Client: The site on the transcriptional regulator YkgD, from Enterobacteriaceae, mixes charged side chains and exposed backbone with small nonpolar patches. How can an antibody Fv cover those patches while satisfying the polar groups beside them?

The target sequence is: MDALSRLLMLNAPQGTIDKNCVLGSDWQLPHGAGELSVIRWHALTQGAAKLEMPTGEIFTLRPGNVVLLPQNSAHRLSHVDNESTCIVCGTLRLQHSARYFLTSLPETLFFSTG

The starting Fv, numbered sequentially along each chain, is: VH: QVQLQESGPGLVAPSQSLSITCTVSGFSLTDYVVNWVRQPPGKGLEWLGMITPGGMTVYNSALKSRLSISKDNSKSQVFLKMNSLHTDDTARYYCARLEKKNMAYWGQGTTLTVSS VL: DIVLTQSPASLSASVGETVTITCRASGNINNRLAWYQQKQGKSPQLLVYSASNLADGVPSRFSGSGSGTQYSLKINSLQPEDFGSYYCQHSYGNSPTFGGGTKLEIK

Consultant: Everything I say about structure and binding comes from computational prediction, with nothing measured. At the start, heavy CDR-H2 lies across the target's E52 to G56 stretch and reaches its H75 and R76, while CDR-H3 touches target T55. The light chain meets target Q71, A74, T103 and E107, as well as P54. This design is our first baseline.

Client: What happens with heavy L98->F / light N94->H?

Consultant: The variant ranks lower. In CDR-H3, leucine rests against target T55, whereas phenylalanine only grazes P54. In CDR-L3, histidine trades asparagine's contacts with target P54 and A74 for A33 and L36. Light R32 gains a salt bridge to target E107, evidently too little compensation. Either mutation could be responsible, and neither is kept.

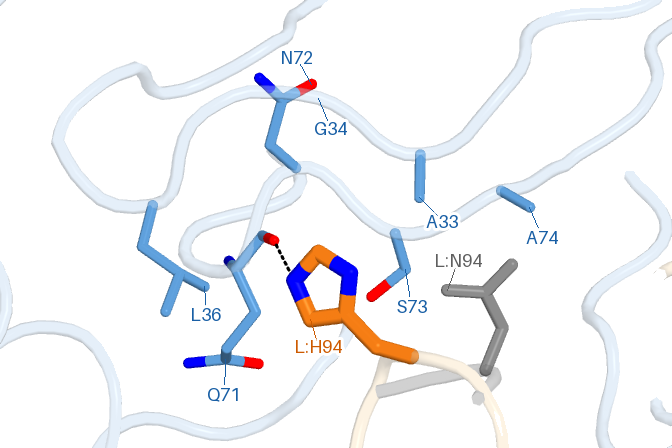
Light N94->H is shown near target A33, L36, S73 and A74, with the old side chain gray, the new one orange and target residues blue. These views use one predicted model apiece and draw its polar contacts as dashes; a bond that most other predictions lack is treated as absent in the text.

Client: And heavy T52->R, in CDR-H2?

Consultant: It is far less likely to bind, by the model. Threonine hydrogen-bonds to target E52 and sits against P54; with arginine, the complex cannot be placed reliably. A positive charge near glutamate sounds attractive, but the long side chain probably lacks room.

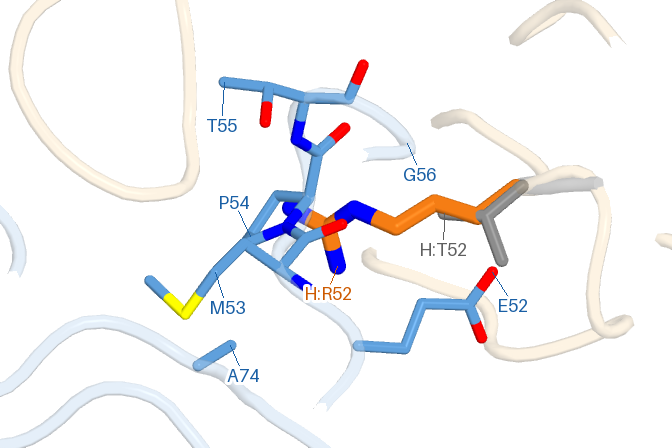
Heavy T52->R is overlaid on the earlier pose beside target E52, M53 and P54.

Client: What about heavy V58->A, further along that loop?

Consultant: The modelled interaction gets weaker. Valine just brushes target A74, and alanine makes no consistent contact. So faint a contact explains little, though valine may also help support the loop.

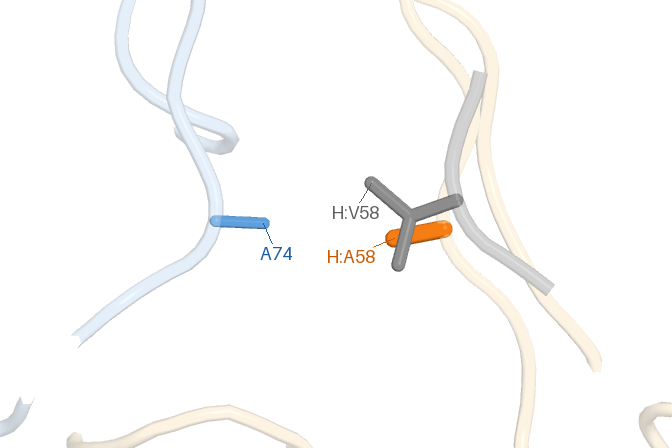
Heavy V58->A is shown with target A74.

Client: How does heavy G55->I / light G93->E fare?

Consultant: It ranks much lower, with no dependable binding geometry. Heavy G55 lies at the fringe of target E52 and R76, and the backbone of light G93 hydrogen-bonds to target E107. Isoleucine could strain a glycine turn, and glutamate could repel E107, but the pair cannot separate these explanations.

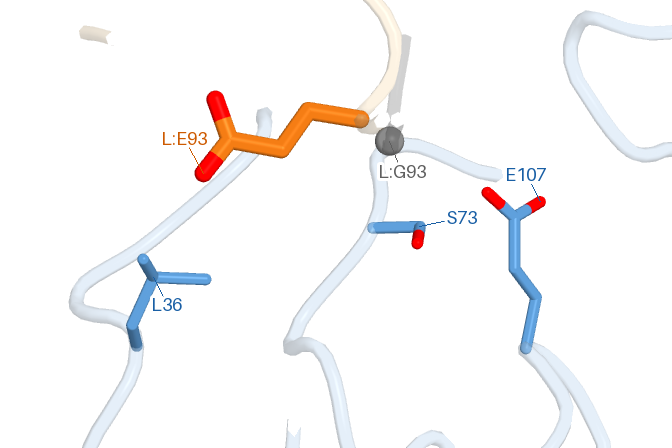
Light G93->E is shown with target L36, S73 and E107.

Client: What does heavy G54->S do?

Consultant: The modelled interaction gets stronger. Glycine hydrogen-bonds to target E52 and R76 through its backbone. Serine retains those bonds and adds side-chain bonds to both, plausibly because a hydroxyl can donate to glutamate and accept from arginine. Light R32 also gains hydrogen bonds to the backbone of target T103 and L105. This becomes the baseline.

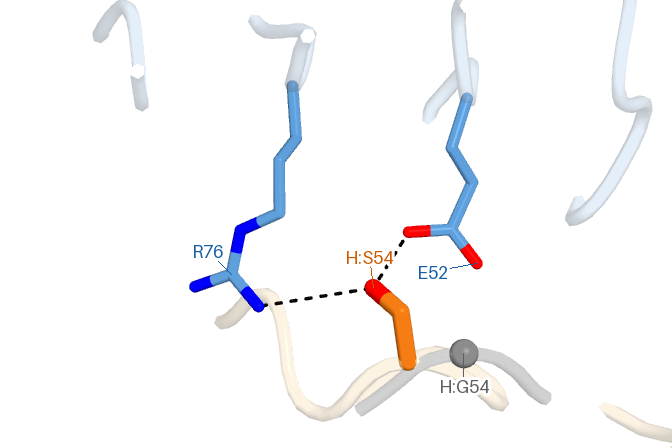
Heavy G54->S is shown beside target E52 and R76.

Client: On that baseline, what about heavy T52->F?

Consultant: The ranking falls sharply, and the model settles on no convincing arrangement. Phenylalanine cannot reproduce threonine's hydrogen bond to target E52 and needs more space beside P54. Together with arginine, this suggests that the position wants a compact polar side chain.

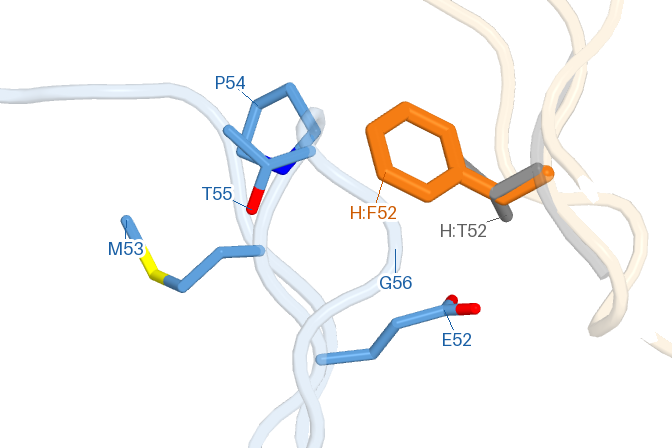
Heavy T52->F is overlaid on the earlier pose near target E52, P54 and T55.

Client: And heavy V58->A / light G27->S?

Consultant: The pair is much less likely to bind, by the model, and its placement is uncertain. Heavy V58 now rests on target P54, so shortening it may cost more than before. Light G27, in CDR-L1, only skims target Y100 and T103. Alanine alone ranks lower on the starting design, but we cannot tell how much serine adds here.

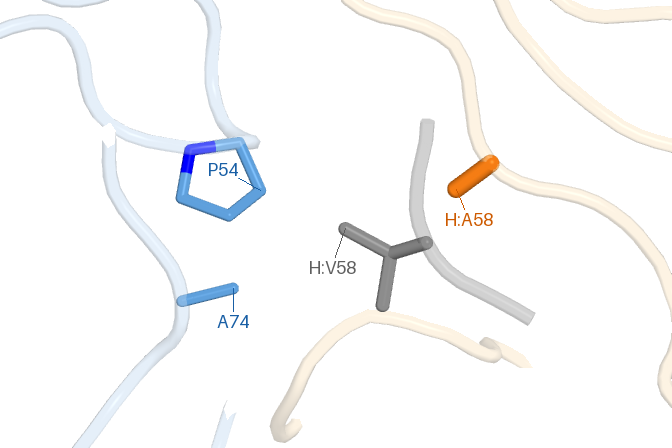
Heavy V58->A is shown with target P54 and A74.

Client: What comes of heavy L98->N?

Consultant: The modelled interaction becomes much weaker. Leucine covers target T55, while the asparagine variant has no trustworthy docked structure. The side chains are similar in size, so the likely problem is a polar amide replacing nonpolar surface. The earlier phenylalanine hints that shape matters too, although it comes with another mutation.

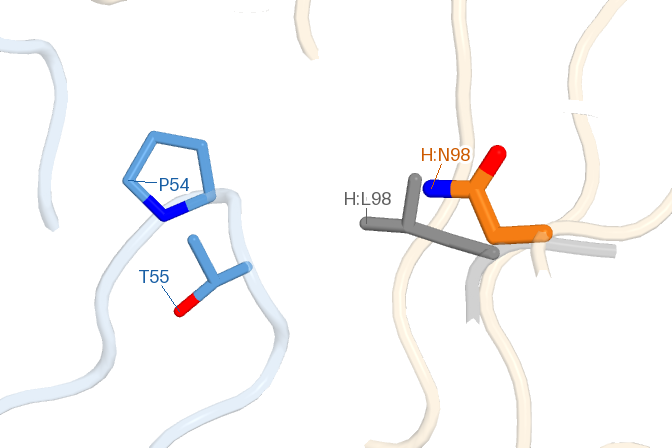
Heavy L98->N is shown near target P54 and T55.

Client: In CDR-L3, what about light Y92->N?

Consultant: That ranks higher. Tyrosine lies against target L36, Q71 and T103, whereas asparagine makes only glancing contact with Q71 and E107. Meanwhile, light N28 gains a backbone-to-backbone hydrogen bond with target S104. Removing the ring may let CDR-L1 settle against the target's helix. This variant is the new baseline.

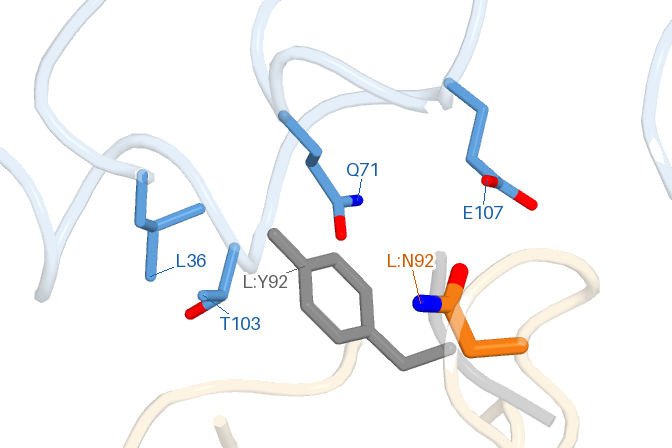
Light Y92->N is shown among target L36, Q71, T103 and E107.

Client: How about light N30->Y / R32->I, in CDR-L1?

Consultant: It drops far below the baseline, and no reliable complex emerges. Light N30 touches target S104 and hydrogen-bonds to its backbone, while light R32 bonds to the backbone of target T103 and L105. Exposed backbone near a helix end suits such donors. Isoleucine has no side-chain donor and tyrosine has a very different reach, so both may contribute.

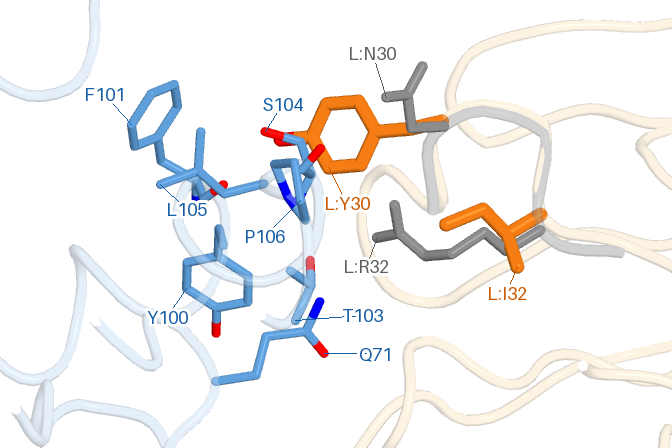
Light N30->Y / R32->I is overlaid on the earlier pose near target T103, S104 and L105.

Client: And heavy P53->S, in CDR-H2?

Consultant: By the model, binding is less likely. Proline lightly contacts target E52 and G56, and serine retains only the brush with E52. Heavy S54 loses its backbone bond to target E52, though heavy K101 gains a salt bridge to target E57. Proline's rigidity may help shape this loop.

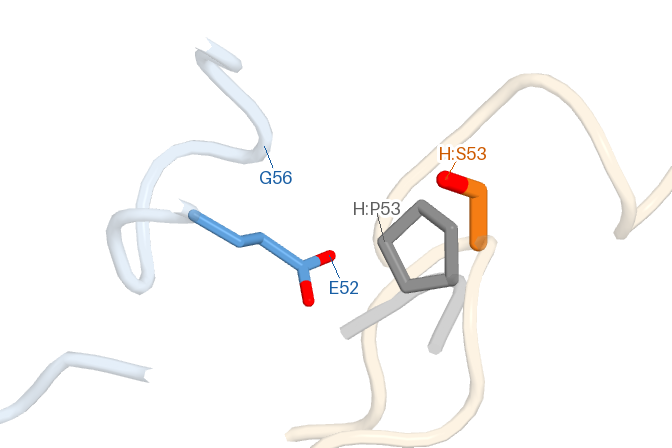
Heavy P53->S is shown with target E52 and G56.

Client: What does light N94->H do on its own?

Consultant: It ranks lower. In this baseline, asparagine touches target S73 and hydrogen-bonds to the backbone of A74. Histidine keeps only the S73 contact. Heavy V58 gains contact with target A74, but heavy T52 loses its packing against target E52, and heavy S54 its backbone bond there. Both histidine variants suggest that the smaller amide fits better.

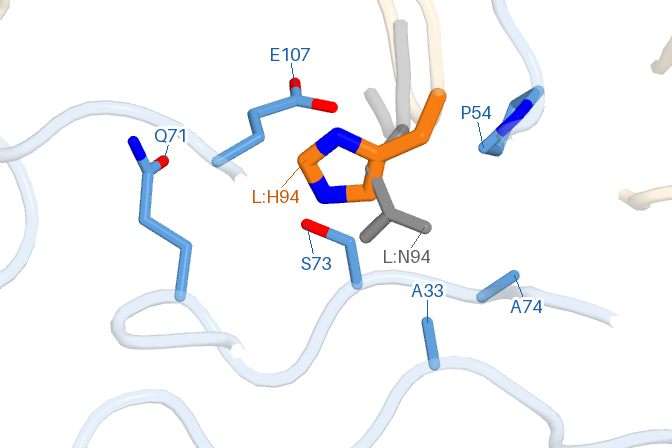
Light N94->H is shown near target S73, A74 and E107.

Client: And light R32->M?

Consultant: The modelled interaction weakens. Arginine's hydrogen bonds to the backbone of target T103 and L105 give way to faint methionine contacts with those residues and Q71. Methionine is also long and flexible, so the missing donor group, and perhaps its charge, is the likely cause.

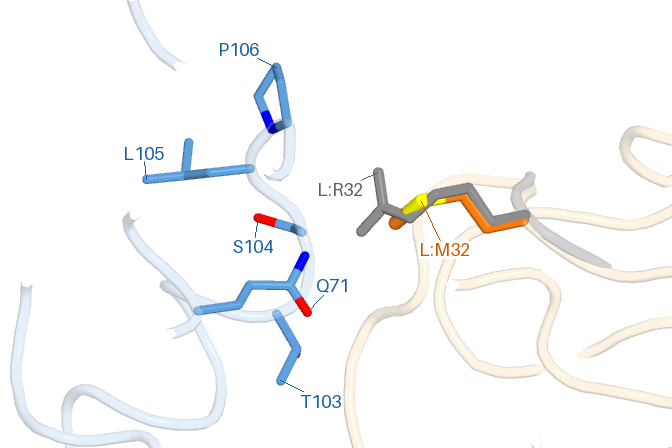
Light R32->M is shown beside target Q71, T103 and L105.

Client: What happens with light S91->T / N92->V?

Consultant: This pair is more likely to bind, by the model. Neither residue at light 91 contacts the target consistently, but valine at light 92 sits against target Q71, which asparagine only grazes. Heavy V58 gains contact with target A74, heavy K101 forms a salt bridge to target E107, and light I2 shifts from target T103 to L36. Backbone bonds from heavy S54 to target E52 and from light N28 to target S104 disappear, so neither seems essential. Credit cannot be divided between the mutations, and both enter the baseline.

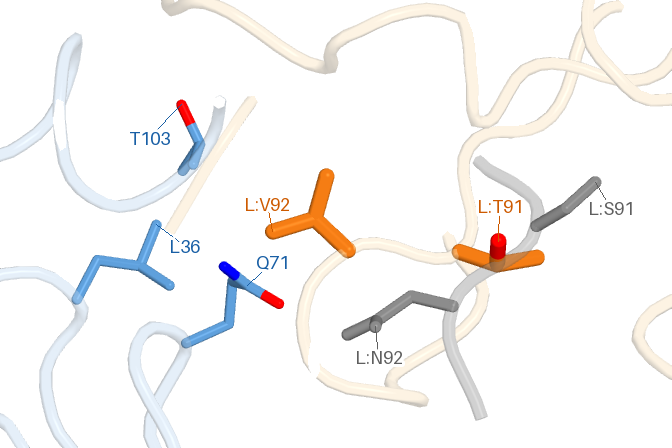
Light S91->T / N92->V is shown near target L36, Q71 and T103, with the old binder overlaid on the new pose.

Client: What about heavy M56->H, in CDR-H2?

Consultant: It ranks far lower, leaving the binding geometry unresolved. Methionine spreads across target E52, M53, P54, H75 and R76. Its flexible nonpolar chain can follow that uneven surface, which a rigid, polar ring probably cannot.

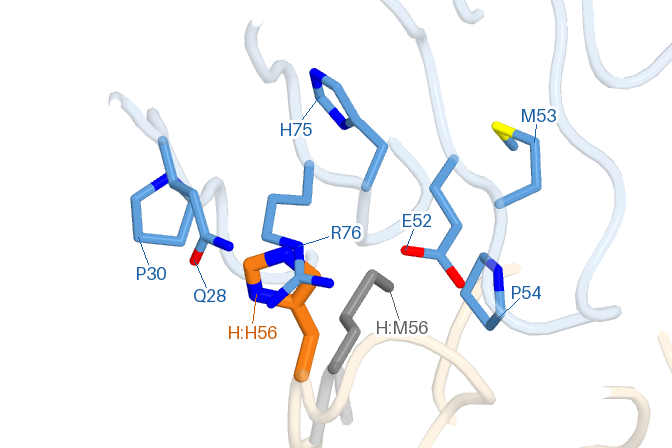
Heavy M56->H is overlaid on the earlier pose among target E52, M53, P54, H75 and R76.

Client: Which design comes out best overall?

Consultant: The one carrying heavy G54->S / light S91->T / light Y92->V. It ranks far above the start, and its interface is predicted with confidence.

Its sequence is: VH: QVQLQESGPGLVAPSQSLSITCTVSGFSLTDYVVNWVRQPPGKGLEWLGMITPSGMTVYNSALKSRLSISKDNSKSQVFLKMNSLHTDDTARYYCARLEKKNMAYWGQGTTLTVSS VL: DIVLTQSPASLSASVGETVTITCRASGNINNRLAWYQQKQGKSPQLLVYSASNLADGVPSRFSGSGSGTQYSLKINSLQPEDFGSYYCQHTVGNSPTFGGGTKLEIK

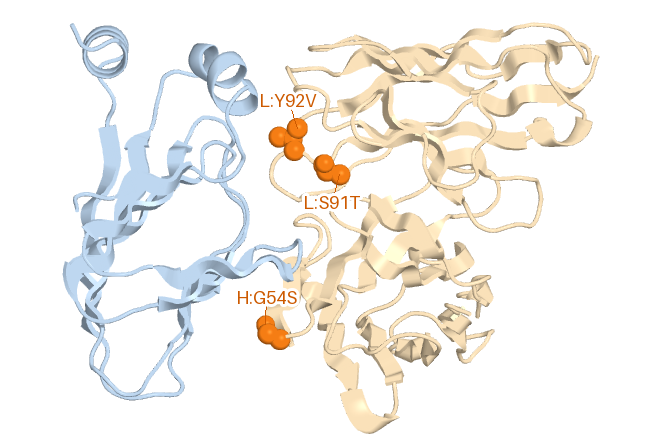
The whole final complex shows the target in pale blue, the binder in pale orange and the side chains that differ from the start as orange spheres.

Client: So what does this target want from a binder?

Consultant: The predictions favor small hydroxyl side chains at heavy 52 and 54, with threonine bonding to target E52 and serine to both E52 and R76. Around target P54 and T55, they favor nonpolar cover from heavy M56, V58 and L98, with proline retained at heavy 53. Heavy M50 and V33 add to that cover, and heavy K101 pairs with target E107, though none of these is varied.

On the light chain, they favor hydrogen-bond donors, N28, N30 and R32, facing the target's backbone from Y100 to L105. They also favor a compact residue at light 92 beside target Q71, here valine accompanied by light T91, and asparagine at light 94 near target S73 and E107.

The changes to avoid, by the model, are bulk at heavy 52, polar replacements at heavy 56 or 98, trimming heavy V58, histidine at light 94 and removing the donor group at light 32. The glycines at heavy 55, light 27 and light 93 are safest left alone, although the evidence there comes only from paired mutations.